Side-chain swaps in an antibody Fv modelled against a HEPN domain protein

A lone tryptophan marks this site on a HEPN domain-containing protein from Cyanophyceae. The site also includes a run of acidic residues, several lysines and nonpolar side chains carried on helices. The binder is an antibody Fv. All structures and effects described here come from computation, and none has been measured.

Target sequence: MDTYHRQCQLGASRRRLEDALKLHEQKRWTGAIYLGGYAVECALKSLICYEQGKNHFKETTVFQKIQGARLHNLTNLLNELKYIEKSIQLDRSGIYKAAWKLVSSMWDNDELRYSDKLGDEEDSEKFIAAVKILHTFFLARQNEAS

Starting Fv: VH: QVQLLESGAELARPGASVKLSCKASGYDIADYRMQWVRQRPGQGLEWIGAIYAKRGDIRYSQKFKGKATLTADTSSSTASMQLSSLASEDSAVYYCARLPSLKHYWGQGTSVTVSS VL: DIQMTQSPSSLSASLGGKVTITCKANQDIGLLVAWYQHKPGKGPRLLIYYTRLLQSGISSRFSGSGSGRDYSFSISNLEPEDAATYYCLQDENKIKTFGGGTKLEIK

Predicted complex (target, then binder):
Amino acid sequence: MDTYHRQCQLGASRRRLEDALKLHEQKRWTGAIYLGGYAVECALKSLICYEQGKNHFKETTVFQKIQGARLHNLTNLLNELKYIEKSIQLDRSGIYKAAWKLVSSMWDNDELRYSDKLGDEEDSEKFIAAVKILHTFFLARQNEAS
Amino acid sequence: QVQLLESGAELARPGASVKLSCKASGYDIADYRMQWVRQRPGQGLEWIGAIYAKRGDIRYSQKFKGKATLTADTSSSTASMQLSSLASEDSAVYYCARLPSLKHYWGQGTSVTVSS
Amino acid sequence: DIQMTQSPSSLSASLGGKVTITCKANQDIGLLVAWYQHKPGKGPRLLIYYTRLLQSGISSRFSGSGSGRDYSFSISNLEPEDAATYYCLQDENKIKTFGGGTKLEIK
């Protein structure tokens, strides 16, 4: 099946979260953070499809607007979901805003992919907890359970 | 199987220094941050600092900068804390611990008594 | 360092009741607030992490909430086993600060 299909993105989001948890269990802290960020990316791409009524991410206006590697920038993706972005900022608990800040600031694909000096147990724990919070939030906004 | 075994009780005079040790078994101390916490009589828990030996990353509570010095020897699986310029306020039970972890481990505590 | 002011320092409550304990930071902090239970002769036990997430194996009678500077922790349907001292812990930039603790007695 085409990897840009919404259901492929949604399934990938769930699998990357599971992968991050397994890597954390194996003390692969940097790898857990790396794959955990993709859980959020895939959930956002799926949510963009849902919001635009498209079955395929390539059919979204976001795909035509954001070029290449910028599709891996989580902030670029969230900026295309203005109602969701506003909901995060206005939520009185503050927990989604804090989780977003942690994930978006810590997830840097180049450093995570090639460096062996990033992340420890605490970083991986905090990152995964924030990813779980965001994953639940983004899936709920498209009528899915985590 | 993870155990943190702390060194024995210390009796010291004001102005002296002591070195407390924490021997870890069941895991490699290089892989995890070791925390130090104290509890003065009738008081709550106070975080002192932590060391992540793998990267030489040492953090202190502002209150304990200059008071505590944290080290680790990964070959002997031992973390240590030196307390300097001891005063009566430093009389407490001192713990090594792994925090915050889904499985958290605490040493049995080391009593330090400072009296003249 | 961030300071955490925990209140009350002690309280008594009846079986089946509800209590709420608060911690106030001296500046805005993120989601990294935890709540621990500490009983004599035992190590502290993690109950709530990241402000409101329940640790595995912990009863849903325990709950947490908060944002910015103000965080709270509640125990509902109090049981005799809930008698303990409770601590908040904040964990920004790997610098940790405990609140002063709250001793809970059950009548």

Numbering is sequential along each chain. Binder residues are marked VH or VL, and unmarked residues belong to the target. Each variant is made from and compared with the parent sequence, the best design at that point.

The first variant swaps VL arginine 52 to lysine. The arginine, in CDR-L2, rests against Ile95 and hydrogen-bonds to Tyr96. Predicted affinity relative to the parent sequence stays level, and the swap is not kept. Lysine still reaches Ile95 but loses the hydrogen bond, which therefore seems dispensable.

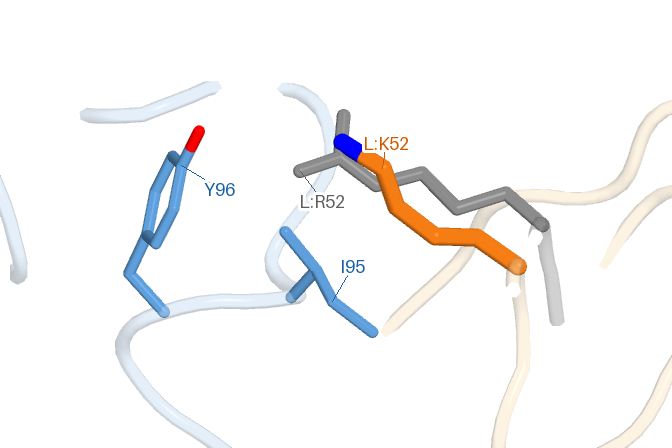
VL arginine 52 to lysine near Ile95 and Tyr96, with the old side chain gray, the new one orange and target residues blue. In every panel, a dashed line is a polar contact in that particular model; the discussion ignores those that don't recur across predictions.

Next door, VL leucine 53, which lies against Ile133, is changed to isoleucine. This is expected to leave affinity intact, and leucine stays. Isoleucine makes no lasting contact with the target, suggesting that this position contributes little.

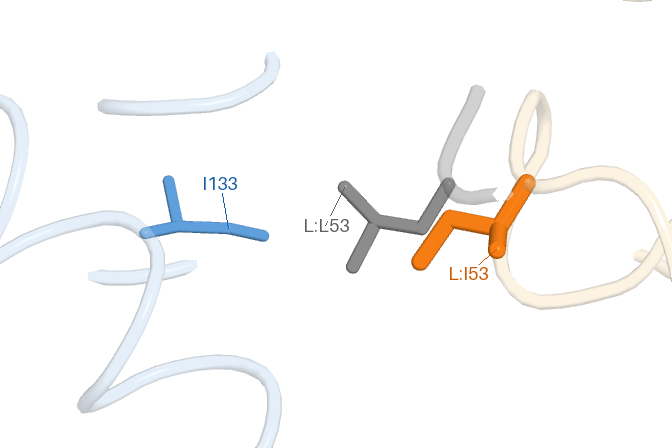
VL leucine 53 to isoleucine, with target Ile133.

VH tyrosine 32 to lysine replaces a CDR-H1 ring nestled among Lys27, Trp29 and Glu121. Under this swap the interface is predicted to become much weaker, so tyrosine is retained. The variant cannot be placed reliably on the target. Losing the flat ring and bringing a positive charge near Lys27 may both be costly.

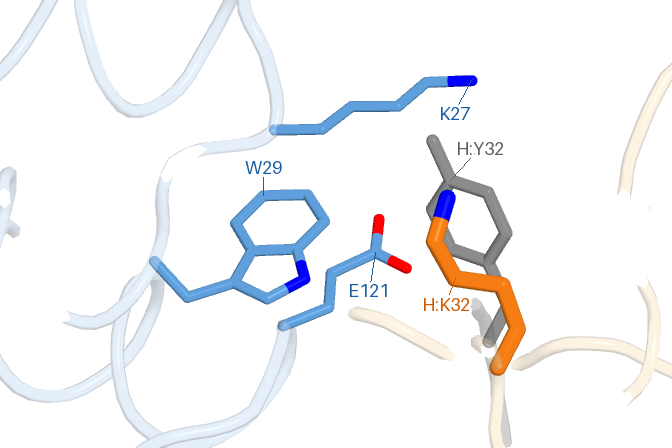
VH tyrosine 32 to lysine, with target Lys27, Trp29 and Glu121.

In CDR-L3, VL lysine 96 to tyrosine changes a residue that forms a salt bridge with Glu122. For this variant, computed affinity falls, and the parent sequence stands. Its binding geometry is uncertain, but a bulky neutral ring may fit poorly where lysine offset the glutamate's charge.

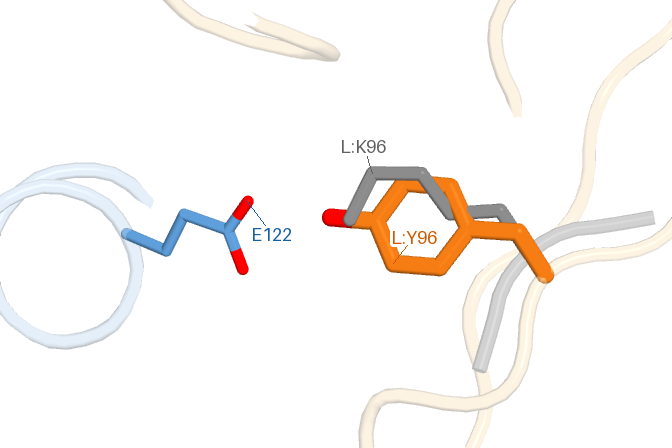
VL lysine 96 to tyrosine, overlaid on the parent pose, with target Glu122.

VL tyrosine 50 to glutamate alters a residue that hydrogen-bonds to the Lys126 backbone and covers Ala129. The swap is expected to lower affinity and is dropped. Glutamate only grazes Glu125, Lys126 and Ala129. It probably covers the alanine poorly while adding negative charge beside Glu125.

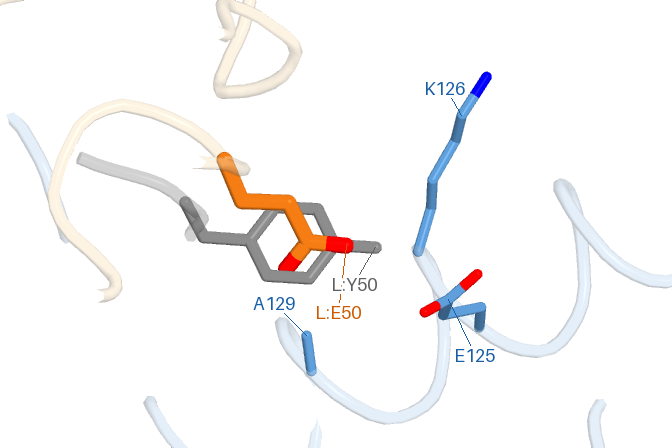
VL tyrosine 50 to glutamate, with target Glu125, Lys126 and Ala129.

The next variant combines VL tyrosine 50 to isoleucine, VL aspartate 91 to asparagine and VL lysine 96 to asparagine. The tyrosine meets Lys126 and Ala129, the aspartate pairs with Lys126 but sits near the like-charged Glu122, and the lysine pairs with Glu122. The modelled interface becomes neither stronger nor weaker, and the set is not adopted. VL Ile50 still covers Ala129 and VL Asn91 hydrogen-bonds to Glu122, while VL Asn96 has no stable partner and VH Gln35 loses its bond to Glu122. Relief of charge repulsion may offset the lost interactions.

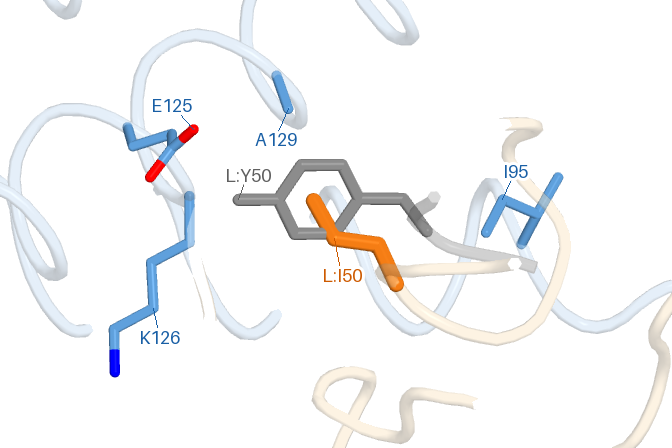
VL tyrosine 50 to isoleucine, with target Ile95, Glu125, Lys126 and Ala129.

VH aspartate 31 to tryptophan, VH tyrosine 52 to methionine and VL arginine 52 to methionine are also tried together. The aspartate forms a salt bridge with Lys27, the tyrosine leans on Asp120, and the arginine meets Ile95 and Tyr96. Predicted affinity stays level, leaving the parent sequence unchanged. VH Trp31 only brushes Trp29 and Leu118, and VH Met52 makes no consistent contact, but VL Met52 lies against Ile95 and Ile133. That nonpolar contact may compensate for the VH losses.

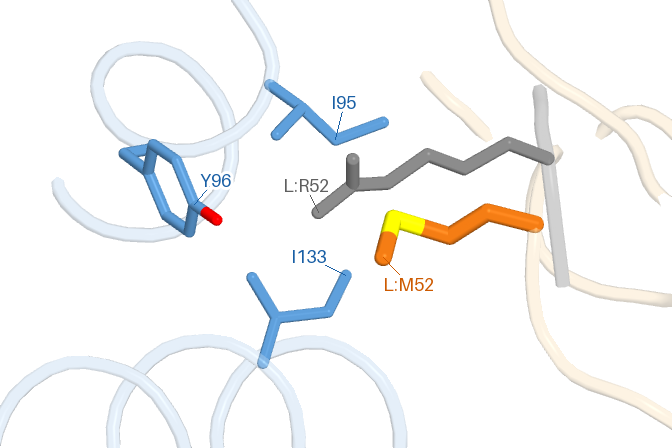
VL arginine 52 to methionine, with target Ile95, Tyr96 and Ile133.

VH tyrosine 52 to glutamine changes only the CDR-H2 ring over Asp120. It is expected to leave affinity intact and is not carried forward. Glutamine scarcely reaches Asp120, and VH Arg98 loses its salt bridge to Glu121, so neither contact appears essential here.

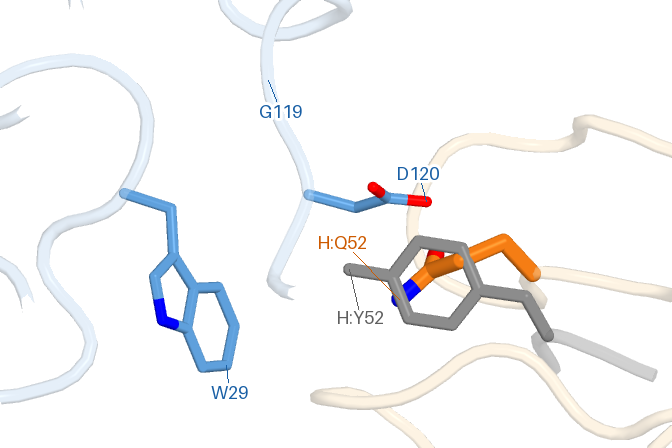
VH tyrosine 52 to glutamine, with target Trp29, Gly119 and Asp120.

VL glycine 30 to alanine adds a methyl group where CDR-L1 skims Ala98. The predicted interface is neither stronger nor weaker, and glycine remains. Alanine makes the same glancing contact, presumably burying little extra surface.

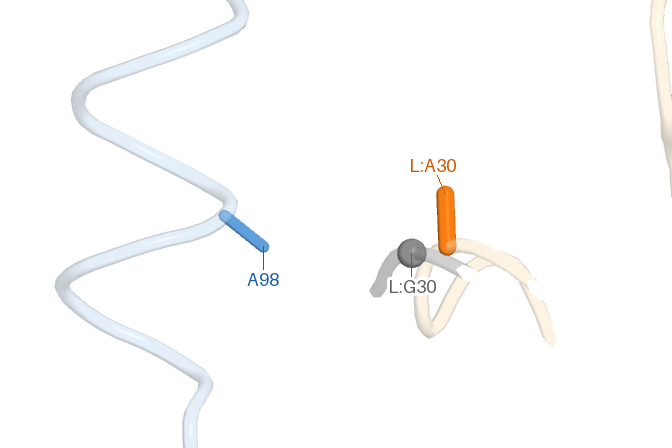
VL glycine 30 to alanine, with target Ala98.

VL leucine 31 to arginine replaces a side chain seated against Ile95, Ala98 and Ala99. For this variant, predicted affinity falls, and the swap is discarded. No dependable arrangement of the complex emerges. A likely reason is that these nonpolar side chains cannot repay the cost of removing water from a charged group.

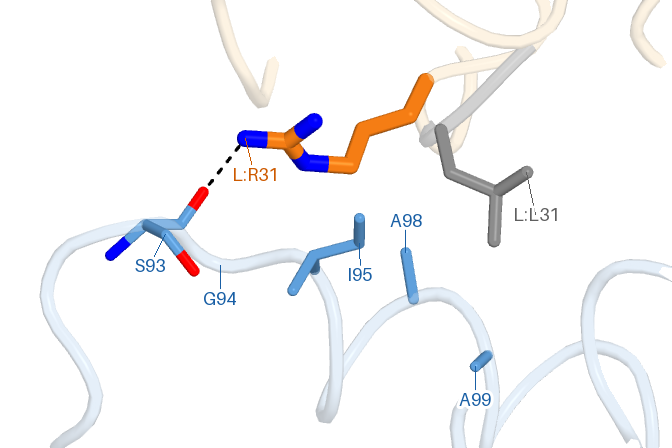
VL leucine 31 to arginine, with target Ser93, Gly94, Ile95, Ala98 and Ala99.

Another variant joins VH arginine 55 to aspartate, VH proline 100 to histidine and VL leucine 31 to isoleucine. The arginine hydrogen-bonds to the backbone of Lys117 and Leu118, the proline lightly touches Glu122 and Glu125, and the leucine covers Ile95, Ala98 and Ala99. The combination is expected to lower affinity and is set aside. VH Asp55 loses hold of the target, VL Ile31 no longer reaches Ala99, and VH His100 hydrogen-bonds to Glu121. The VH Arg98 salt bridge to Glu121 and the VL Ser67 bond to Ser93 also disappear. An aspartate facing backbone carbonyls could be unfavorable, but no single swap can be blamed.

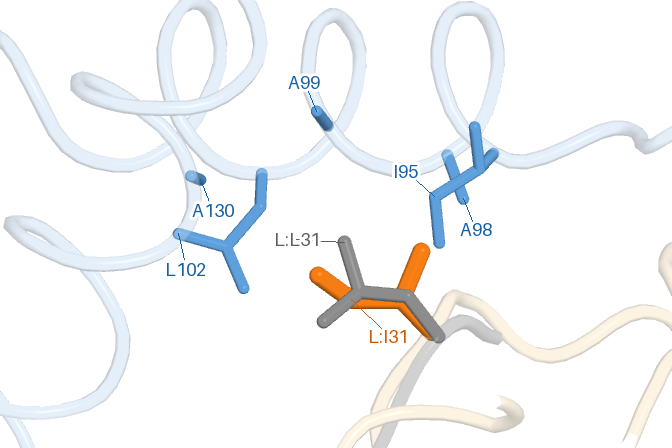
VL leucine 31 to isoleucine, with target Ile95, Ala98, Ala99, Leu102 and Ala130.

VH proline 100 to glutamine isolates that CDR-H3 position at the edge of Glu122 and Glu125. Under this swap the computed interface becomes far weaker, and proline stays. The model gives no trustworthy placement. Since proline makes so little contact, it may matter by shaping the loop or by fitting a tight space.

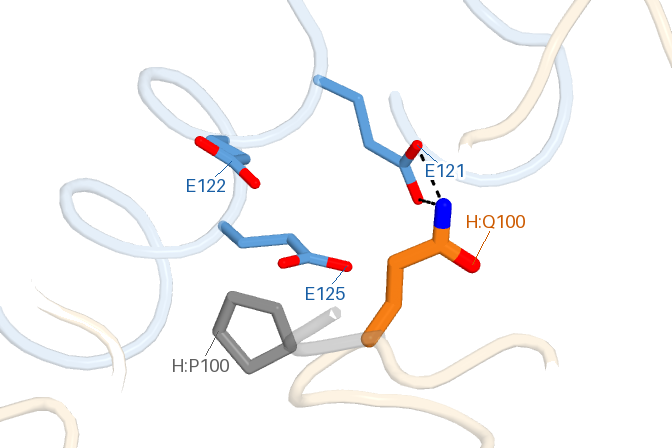
VH proline 100 to glutamine, with target Glu121, Glu122 and Glu125.

VL leucine 31 to phenylalanine returns to the residue facing Ile95, Ala98 and Ala99. Predicted affinity rises, and this variant becomes the parent sequence. The ring keeps those partners and extends to Leu102 and Ala130. Nearby, VL Tyr50 gains a hydrogen bond to Glu125, while VL Arg52 eases off Ile95. A larger nonpolar side chain probably fills this patch more completely.

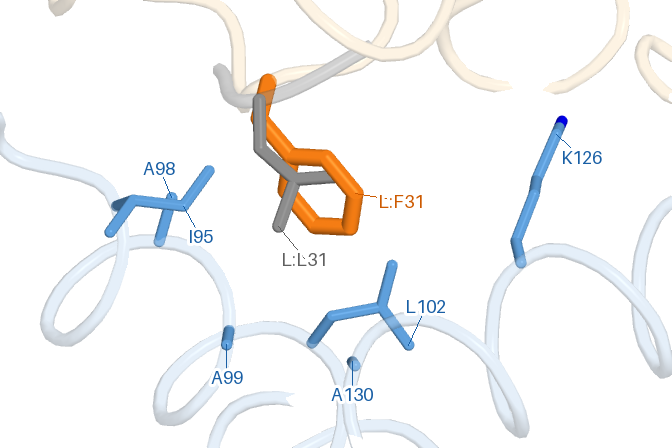
VL leucine 31 to phenylalanine, with target Ile95, Ala98, Ala99, Leu102, Lys126 and Ala130.

On this background come VH tyrosine 32 to histidine, VH serine 101 to alanine and VL arginine 52 to phenylalanine. The tyrosine touches Lys27, Trp29 and Glu121, the serine's backbone bonds to Glu125, and the arginine now only grazes Ile95. Together the swaps are expected to raise affinity, and all enter the parent sequence. VH His32 keeps a ring against Lys27 and Trp29 and hydrogen-bonds to Glu121. VH Ala101 preserves the backbone bond, and VL Phe52 spans Ile95 and Ile133. The new hydrogen bond and the nonpolar coverage are both plausible contributors, but their effects cannot be separated.

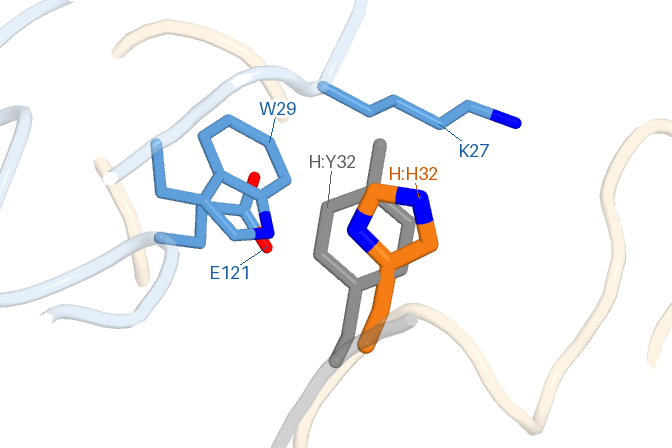
VH tyrosine 32 to histidine, with target Lys27, Trp29 and Glu121.

VL threonine 51 to serine removes a methyl group from a residue in marginal contact with Ile95. The interface is predicted to become stronger, and the swap is carried forward. Serine touches Ile95 just as lightly. Elsewhere, VH Leu102 settles against Glu125, and VL Lys96 approaches the like-charged Lys126. These contacts do not clearly explain the gain.

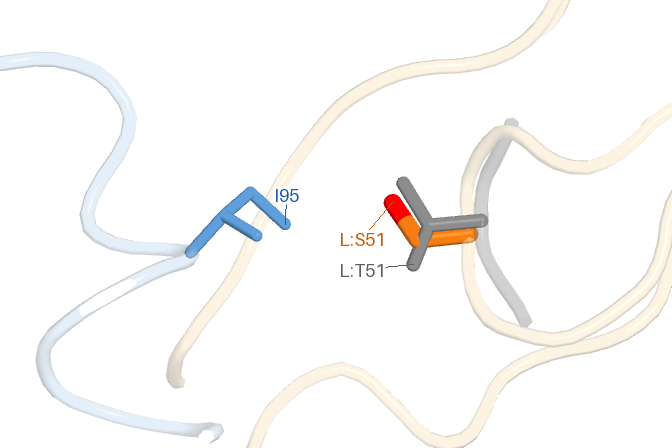
VL threonine 51 to serine, with target Ile95.

VL lysine 94 to tyrosine replaces a salt-bridge partner of Asp120 and Asp123. For this variant, computed affinity stays level, and lysine is retained. Tyrosine lies along both aspartates and hydrogen-bonds to Asp123, apparently making up for the lost charge pairing.

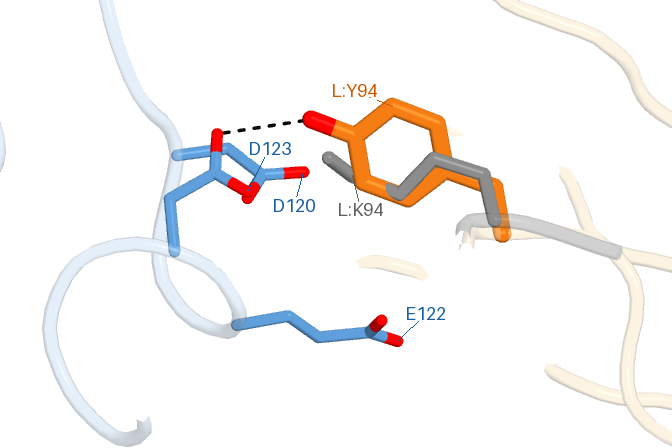
VL lysine 94 to tyrosine, with target Asp120, Glu122 and Asp123.

The best design overall carries VH His32, VH Ala101, VL Phe31, VL Ser51 and VL Phe52. Its interface is modelled with confidence, and it is predicted to bind far better than the starting Fv.

Final Fv: VH: QVQLLESGAELARPGASVKLSCKASGYDIADHRMQWVRQRPGQGLEWIGAIYAKRGDIRYSQKFKGKATLTADTSSSTASMQLSSLASEDSAVYYCARLPALKHYWGQGTSVTVSS VL: DIQMTQSPSSLSASLGGKVTITCKANQDIGFLVAWYQHKPGKGPRLLIYYSFLLQSGISSRFSGSGSGRDYSFSISNLEPEDAATYYCLQDENKIKTFGGGTKLEIK

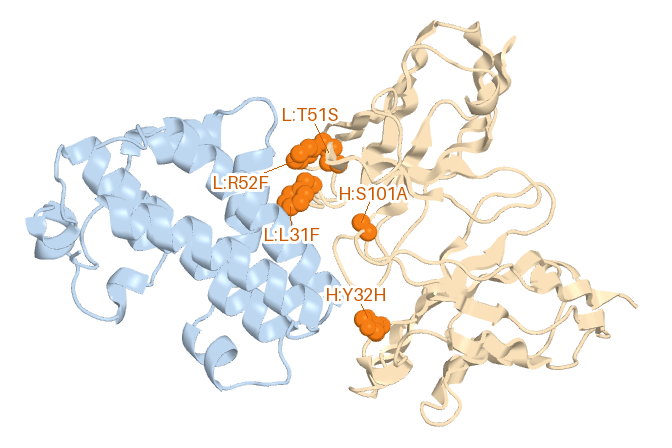
The final complex, with the target pale blue, the binder pale orange and side chains that differ from the start as orange spheres.

The predictions favor a binder that covers the target's nonpolar patch and meets its acidic stretch with hydrogen-bond donors or positive charges. The clearest preference is a large hydrophobic ring at VL 31, reaching Ala98, Ala99, Leu102 and Ala130. Beside Trp29, VH 32 is best served by a ring, either tyrosine or histidine. That histidine, VH Ala101 and VL Phe52 over Ile95 and Ile133 are supported as a group, while VL Ser51 helps for unclear reasons.

The models also favor keeping proline at VH 100, an uncharged side chain over Ala129 at VL 50, and lysine at VL 96 opposite Glu122, although asparagine is tolerated there alongside other swaps. VH Arg33, VH Arg55 and the CDR-H3 backbone supply further polar contacts, none tested in isolation. VH 52 and VL 30, 53 and 94 accept the replacements tried. The swaps to avoid are lysine at VH 32, glutamine at VH 100, arginine at VL 31, glutamate at VL 50 and tyrosine at VL 96. More generally, the predictions disfavor putting a charge where a ring or nonpolar side chain already fits, even on so charged a target.